# Substitutions in a minibinder directed at a WD40-like beta propeller repeat

The target was a WD40-like beta propeller repeat sequence from an unclassified Candidatus Kentron: MWHHVVTIKQADFGTFHAVWIAPDGAELLLLTRERTLCWSVREGIVLWSIQEKAGGDSISPDGRIYRDLASGLFYPVLGSHGGQQLRTHPSGGSIHVPDEQGPVTVTDPAGATHSLSRTLSRTPSHQDCSDDWRPGDWRVATFSESGDHILIAGPRSLAVYTSLQNDKA

The starting design was a 71-residue minibinder: MKRFRIYVDGEPSPELENLSRQEIARLAALVWDRDGDLISDFLENNFSEYEAEVVEVSEDEIEINLHPKRR

Modelled complex:
């Protein structure tokens, strides 16, 4: 069962340009107009942030790779330039993104379909990126590589959902 | 997709300042797609003096080690 973990909106940081979710789903890298942030999904806090402009020297010309000079790490980000999104869960579920406006849905291994805009967590939320989506906006909808998280993102908001039990601190 | 570091002849990636960001981005994209034939073609075309080793060092991190060819 998928439940909501976090929603981050552009009003906090400006327009979102790109995003990365760690393979285990525990971290996000978020590139916004004025800041790059690393967010802990597990702890719900900003791990670090740096004031820099999206499209500056830290991003490749094709927009696919963010380079953190302090750590020497490269992050393959998703955004308007695409990237491989994982739409099939290792256990047989799948993500469906409608061609037009509408909620992103997930199908579990038994074939039942659920709308992520109505999959509640500890904080009730009907918002997903489809509520803020406009024609021409980039969209991301992907499992983490472990399959334990779903990231839905666009230029104005992102949301993370998890199938993990909430007993983990 | 895993984040990654690049080492050239055992040195950390910050010493790759002479490589274009496009070359690095293409290598990272090929690692992301996990296409061995494309990786080999990219390396032959852009790093012909090097052989590449890709190592999974953790659940969320890959190392790409470029070594001078022995010839």
């Amino acid at each position: 069962m998928w439940h909501h973990v976090v929603t981050i909106k552009q009003a906090d940081f400006g327009t979102f340009h790109a995003v990365w979710i760690a393979p285990d789903g525990a971290e996000l890298l978020l590139l916004t107009r004025e800041r790059t942030l690393c967010w802990s999904v597990r702890e719900g806090i900003v791990l670090w942030s740096i004031q820099e402009k999206a499209g500056g020297d830290s991003i490749s010309p094709d927009g696919r790779i963010y380079r953190d000079l302090a750590s020497g790490l490269f992050y393959p980000v998703l955004g308007s330039h695409g990237g491989q999104q994982l739409r099939t869960h290792p256990s047989g579920g799948s993500i469906h993104v409608p061609d037009e406006q509408g909620p992103v849905t997930v199908t579990d291994p038994a074939g039942a379909t659920h709308s992520l805009s109505r999959t509640l967590s500890r904080t009730p939320s009907h918002q997903d990126c489809s509520d803020d989506w406009r024609p021409g906006d980039w969209r991301v909808a992907t499992f983490s590589e472990s399959g334990d998280h779903i990231l839905i993102a666009g230029p104005r908001s992102l949301a993370v959902y998890t199938s993990l039990q909430n007993d983990k601190a | 997709m895993k984040r990654f570091r690049i080492y050239v002849d055992g040195e950390p990636s910050p010493e790759l300042e002479n490589l274009s960001r496009q070359e690095i981005a293409r290598l990272a994209a090929l690692v992301w797609d996990r296409d061995g034939d494309l990786i080999s073609d990219f390396l032959e075309n852009n790093f012909s003096e090097y052989e590449a080793e890709v190592v999974e060092v953790s659940e969320d991190e890959i190392e790409i080690n470029l070594h001078p060819k022995r010839r």

The site combined exposed strands, bearing target Trp20, Ile65, Leu73, Phe74 and Tyr75, with loops containing Pro23 and Pro61. Acidic target residues, including Asp24, Glu27 and Glu145, bordered this largely hydrophobic surface. The binder's first strand paired with the backbone of target Phe74, while its second helix lay across target Pro61, Ile65 and Pro76.

All structures and outcomes described here were computed rather than measured. Each trial was compared with the current lead, initially the starting design.

## Trial 1: R3I and I24M

Binder Arg3, in the first strand, lay against target Trp20, Leu73 and Tyr75 and formed a salt bridge with Glu27. Binder Ile24, in the second helix, touched target Phe74. Introducing R3I and I24M was predicted to lower binding sharply. The variant could not be placed reliably on the target. Loss of the arginine's charge was a plausible cause, although the substitutions were not separated.

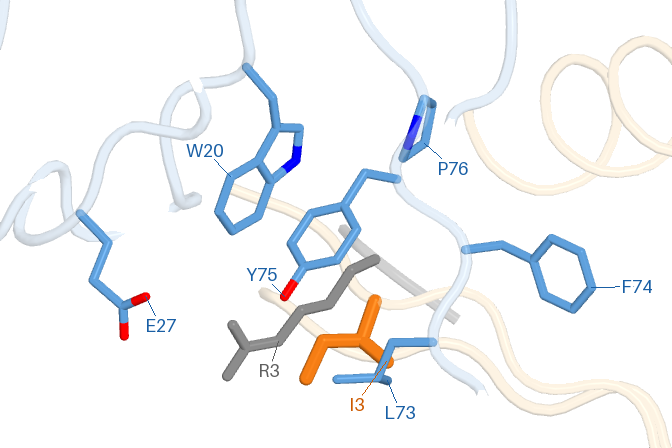
R3I overlaid on the earlier pose near target Trp20, Glu27 and Tyr75, with the old side chain gray, the new one orange and target residues blue. In every panel, a dashed line is a polar contact in that particular model; some don't hold up in repeat predictions, and the text doesn't count them.

## Trial 2: R5S

Binder Arg5, in the first strand, hydrogen-bonded to the backbone of target Ser71 and rested on Leu73. There was reason to expect that R5S made binding neither stronger nor weaker, and it was not retained. Serine only grazed target Leu73 and Phe74, and binder Arg3 also lost its Leu73 contact, suggesting that these interactions were dispensable.

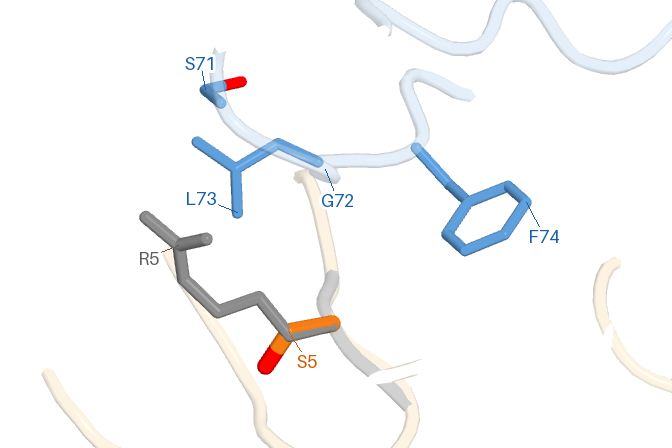
R5S beside target Ser71, Gly72, Leu73 and Phe74.

## Trial 3: E59P

Binder Glu59 sat in a loop near the similarly charged target Asp24. The E59P variant looked, in the prediction, like neither a better nor a worse binder than the current lead, which stood. Proline removed the charge and brushed target Pro23 and Glu145, so the repulsion had probably cost little.

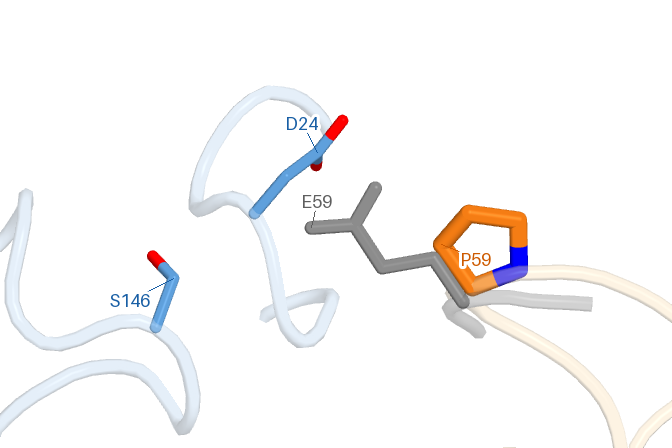
E59P with target Asp24 and Ser146.

## Trial 4: M1V and R3V

The binder's terminal Met1 hydrogen-bonded through its backbone to target Trp20, against which binder Arg3 also lay. By the model's reckoning, the variant with M1V and R3V was a weaker binder than the current lead. No dependable bound arrangement emerged. Valine suits strands, but was presumably too short and nonpolar to replace arginine; M1V may also have contributed.

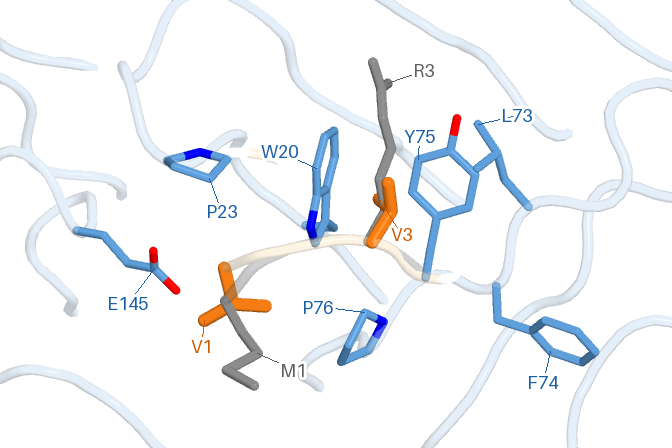
M1V and R3V near target Trp20, Leu73, Tyr75 and Glu145.

## Trial 5: R3L

R3L alone replaced the binder arginine that spanned target Trp20, Leu73, Tyr75 and Glu27. Introducing it was predicted to lower binding, and the binder's placement became uncertain. Hydrophobic character thus seemed insufficient here: arginine can lie along aromatic rings while pairing with a carboxylate, whereas leucine offers only packing.

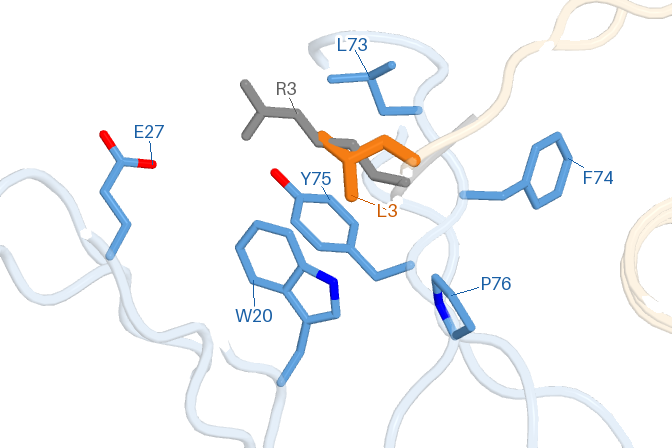
R3L among target Trp20, Glu27, Leu73 and Tyr75.

## Trial 6: D33E

Binder Asp33, in the second helix, made marginal contact with target Gln84. D33E was expected to make binding neither stronger nor weaker, and was set aside. Glutamate found no lasting partner, consistent with a peripheral position. Elsewhere, binder Gln22 met target Pro61, and binder Asp60 no longer lay close to target Glu27.

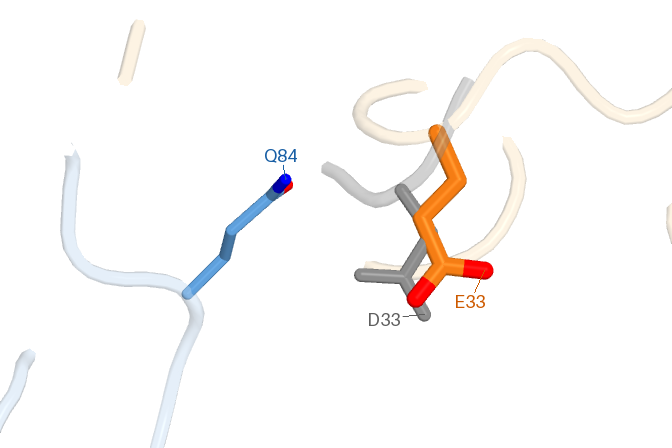
D33E with target Gln84.

## Trial 7: M1G and R21W

Binder Met1 made its backbone hydrogen bond to target Trp20. Binder Arg21, in the second helix, touched target Asp57 and Pro61 and hydrogen-bonded to the Asp57 backbone. The modelled variant with M1G and R21W looked like a better binder and became the current lead.

Glycine preserved the backbone bond, while tryptophan spread across target Ser58 through Pro61, Ile65, Arg67 and Phe74. Binder Asp60 gained a hydrogen bond to the backbone of target Asp24, and binder Lys2 lost its salt bridge to target Glu145. Burial of the broad indole ring was a likely explanation, although neither substitution was tested alone.

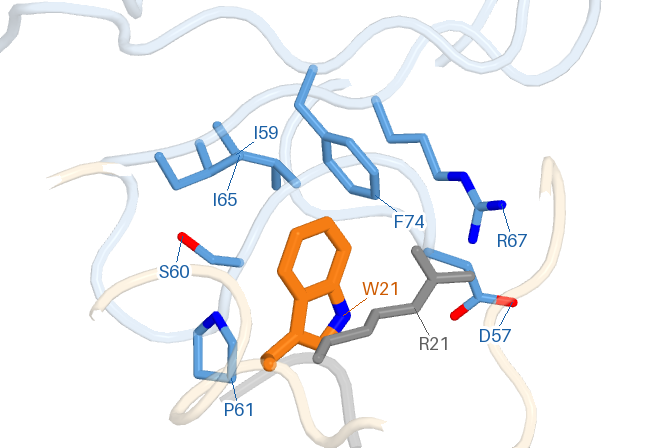
R21W among target Asp57, Ile59, Pro61, Ile65, Arg67 and Phe74.

## Trial 8: F4Y

Binder Phe4, in the first strand, met target Phe74 through both backbone pairing and side-chain packing. By the model's reckoning, the F4Y variant was a weaker binder than the current lead. Tyrosine kept both interactions, so the contacts did not explain the result. Its hydroxyl may have been costly to accommodate in nonpolar surroundings.

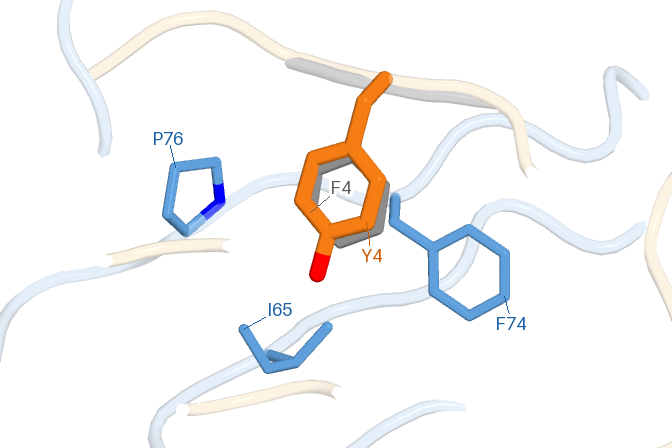
F4Y beside target Ile65, Phe74 and Pro76.

## Trial 9: R3E and E61D

Binder Arg3 still paired with target Glu27, and binder Glu61, in the third strand, rested on target Leu73. Introducing R3E and E61D was predicted to lower binding greatly. The complex could not be modelled with confidence. Placing an acid opposite target Glu27 probably turned attraction into repulsion, with an unknown contribution from E61D.

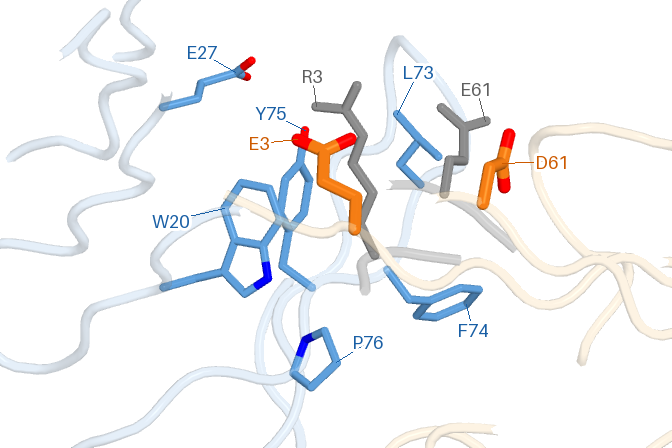
R3E and E61D overlaid on the earlier pose, with target Trp20, Glu27, Leu73 and Tyr75.

## Trial 10: R3A and E59S

R3A and E59S shortened binder Arg3, which engaged target Glu27 and the neighbouring aromatic patch, and binder Glu59, which now touched target Asp24. There was reason to expect that the pair made binding weaker. Alanine retained only target Tyr75, and serine skimmed target Pro23. Since replacing Glu59 had earlier been tolerated, the arginine's lost packing and salt bridge were the likelier cause.

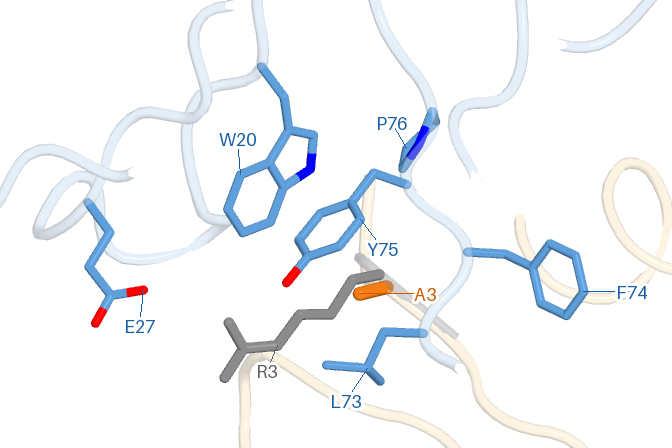
R3A near target Trp20, Glu27, Leu73 and Tyr75.

## Trial 11: W21P and E61D

Binder Trp21 covered the surface around target Pro61 and Ile65, and binder Glu61 touched target Leu73. With W21P and E61D, the predicted complex pointed to a far worse binder than the current lead. Proline scarcely reached target Asp57 and Arg67, and aspartate only grazed Leu73. Removing the indole probably mattered, and proline may have disturbed the helix, but E61D could not be excluded.

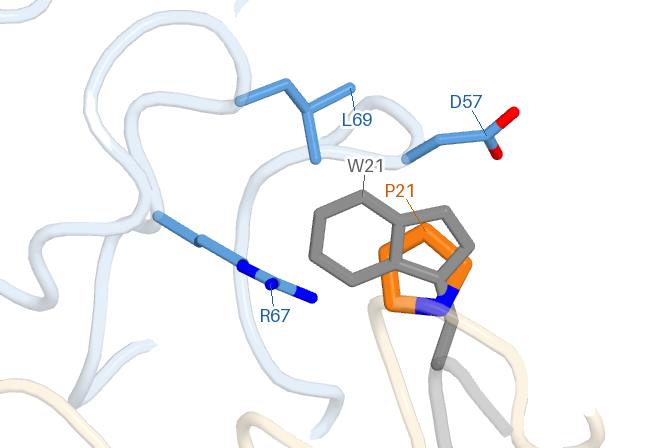
W21P with target Asp57, Arg67 and Leu69, the old binder overlaid on the new pose.

## Trial 12: I24Q and D60E

Binder Ile24 rested on target Phe74, while the binder's loop residue Asp60 touched target Pro23 and Asp24 and hydrogen-bonded to the latter's backbone. By the model's reckoning, I24Q with D60E gave a weaker binder than the current lead. Glutamine exchanged its packing for a hydrogen bond to target Arg67, glutamate lost the backbone bond, and binder Trp21 lost target Ile65. The new polar contact apparently did not repay these losses, though either substitution could have been responsible.

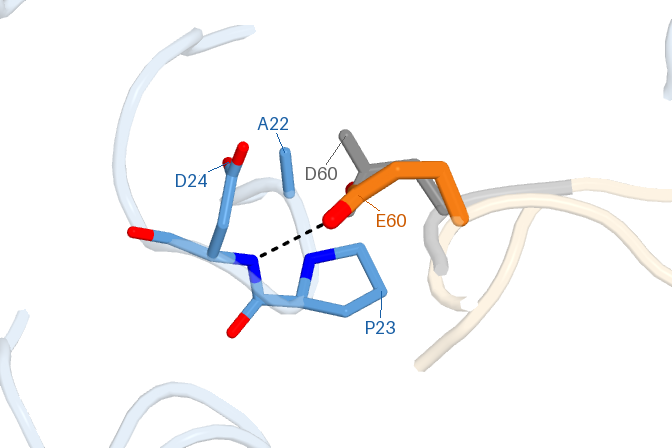
D60E beside target Ala22, Pro23 and Asp24.

## Trial 13: F4N and D60S

Binder Phe4 paired with target Phe74, and binder Asp60 held the target loop at Pro23 and Asp24. Introducing F4N and D60S was predicted to lower binding severely. No trustworthy placement remained from which to read contacts. Asparagine is polar and a poor strand former, so it may have undermined the pairing, while serine may have loosened the loop contact.

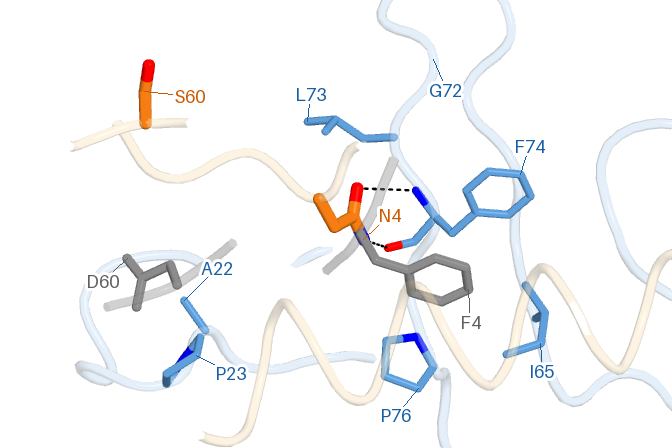
F4N and D60S near target Pro23, Ile65, Phe74 and Pro76.

## Trial 14: R3H and D33E

Binder Arg3 joined target Glu27 to the patch around Trp20, whereas binder Asp33 had no persistent partner. There was reason to expect that R3H with D33E made binding much weaker. Histidine kept target Leu73 and Tyr75 but lost Trp20 and Glu27, and glutamate brushed target Gln84. D33E alone had been neutral in the starting design, which implicated histidine, probably because it is shorter than arginine and mostly uncharged.

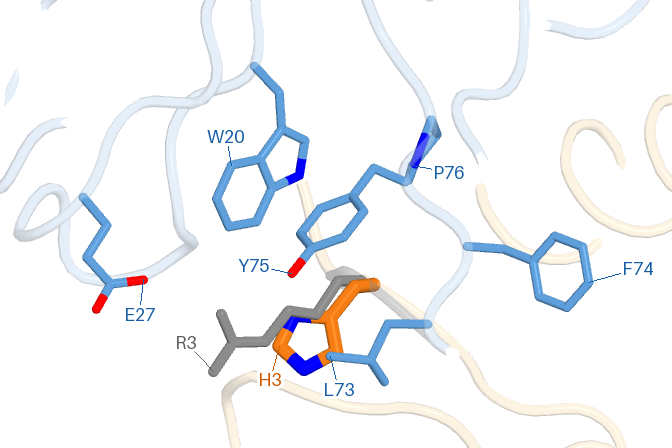
R3H among target Trp20, Glu27, Leu73 and Tyr75.

## Trial 15: E15P and D33G

Binder Glu15, in the first helix, lightly touched target Arg67, and binder Asp33 remained unengaged. The variant with E15P and D33G looked no better or worse in predicted binding than the current lead, which was kept. Both positions stayed peripheral, although binder Trp32 gained target Tyr75. Their small role at the interface may explain why residues often unfavorable in helices were tolerated.

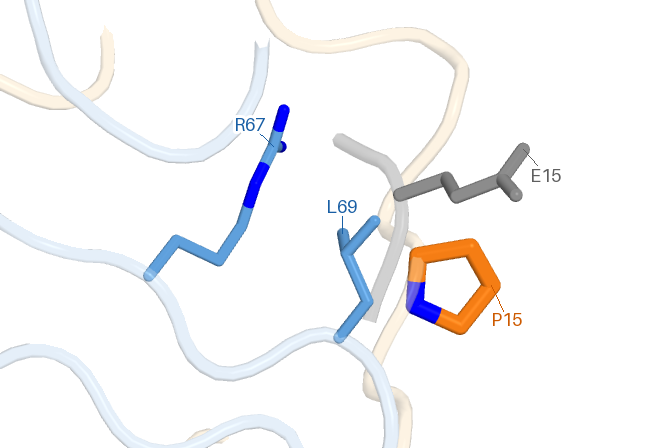
E15P near target Arg67 and Leu69.

## Trial 16: F4L and Y7L

In the binder's first strand, Phe4 paired with and leaned on target Phe74, while Tyr7 had no consistent target contact. By the model's reckoning, the variant with F4L and Y7L was a stronger binder, and it became the current lead.

Binder Leu4 kept the backbone bond without the packing, and Leu7 just reached target Ser71. Binder Ile6 gained a backbone hydrogen bond with target Gly72, and binder Pro12 settled against target Ala70 and Ser71. Binder Trp21 and Glu61 lost target Phe74 and Leu73, respectively. Longer strand pairing plausibly outweighed these losses, but neither substitution could be credited alone.

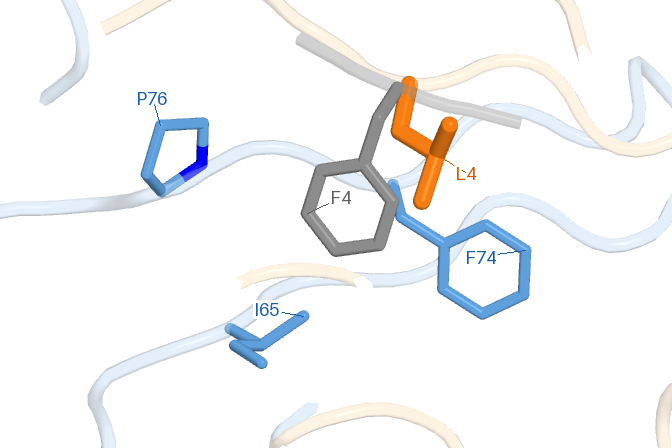
F4L beside target Ile65, Phe74 and Pro76.

## Trial 17: A28M

Binder Ala28, in the second helix, made only faint contact with target Ile65. Introducing A28M was predicted to raise binding, and it was carried into the current lead. Methionine reached target Ile65, Phe74, Tyr75 and Pro76, while binder Trp32 exchanged target Pro76 for Gln84. The flexible, nonpolar side chain probably filled space that alanine had left empty.

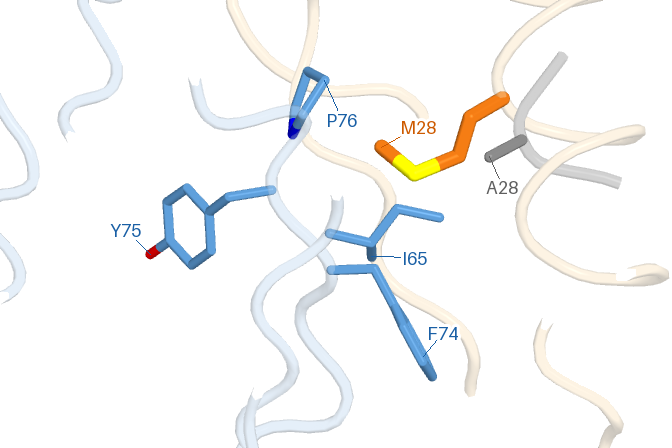
A28M with target Ile65, Phe74, Tyr75 and Pro76.

## Trial 18: K2Y and R5Y

Binder Lys2, just before the first strand, grazed target Trp20, Pro23, Pro76 and Glu145, while binder Arg5 engaged target Ser71 and Leu73. There was reason to expect that K2Y with R5Y made binding much weaker. The binder shifted: its Tyr2 paired with target Phe74 and touched Pro76, Tyr5 had no stable partner, and Arg3 left target Trp20 and Glu27 for Ser71. The strand appeared to have slipped out of register, displacing the arginine.

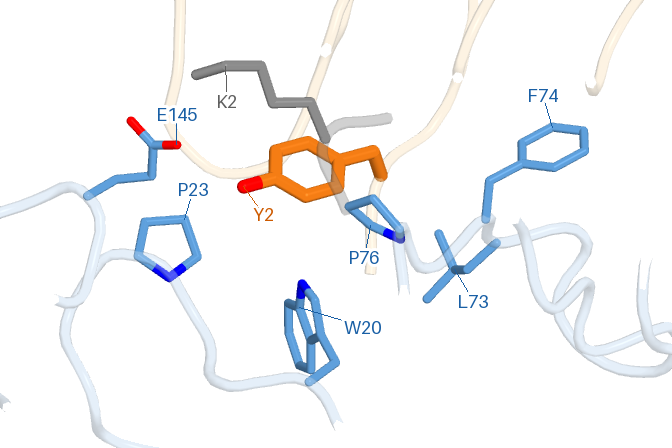
K2Y with target Trp20, Phe74, Pro76 and Glu145, the old binder overlaid on the new pose.

## Trial 19: I24W

Binder Ile24 now lay against target Ile65 and Phe74. The modelled I24W variant looked like a worse binder than the current lead. Tryptophan kept Phe74 but lost Ile65, and binder Trp32 returned from target Gln84 to Pro76. The rigid ring probably fitted this space less well than compact isoleucine.

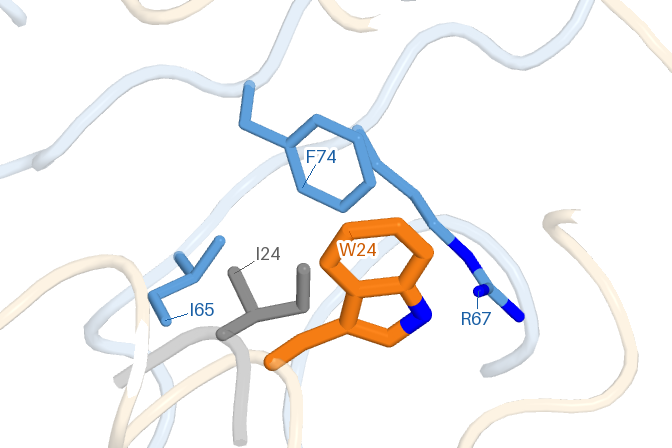
I24W near target Ile65, Arg67 and Phe74.

## The resulting design and the target's preferences

The best design came from trial 17 and carried M1G, F4L, Y7L, R21W and A28M. It was predicted to bind far better than the starting design, with a confidently modelled interface.

Its sequence was: GKRLRILVDGEPSPELENLSWQEIARLMALVWDRDGDLISDFLENNFSEYEAEVVEVSEDEIEINLHPKRR

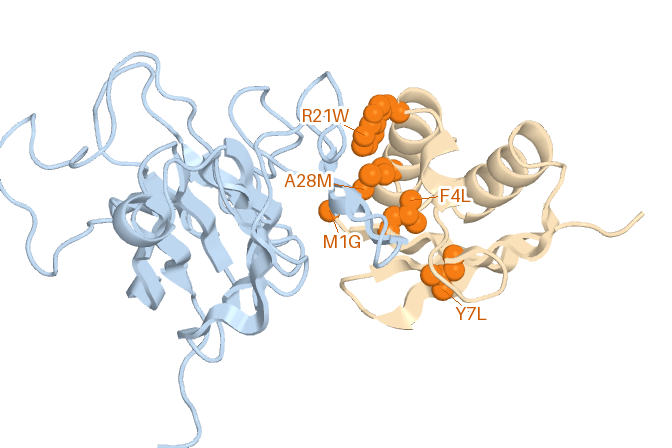
The whole final complex, with the target pale blue, the binder pale orange and side chains differing from the start as orange spheres.

The predictions favored a binder strand paired through positions 4 and 6 with target Phe74 and Gly72, and an arginine at position 3 that combined packing on target Trp20, Leu73 and Tyr75 with a salt bridge to Glu27. Every variant lacking that arginine fared worse, although only R3L tested the position alone. Binder position 4 suited a nonpolar residue, either phenylalanine or, better still in combination with Leu7, leucine.

Along the binder's second helix, the predictions favored hydrophobic side chains matched to the available space: broad tryptophan at 21 over target Pro61 and Ile65, compact isoleucine at 24, and flexible methionine at 28 reaching target Phe74 through Pro76. Binder positions 15, 33 and 59 tolerated some changes without benefit, as did position 5 with serine. The predictions argued against replacing binder Arg3, adding polarity at position 4 or placing tryptophan at 24. Less directly, from paired substitutions, they also argued against proline at 21, glutamine at 24, and tyrosines together at 2 and 5.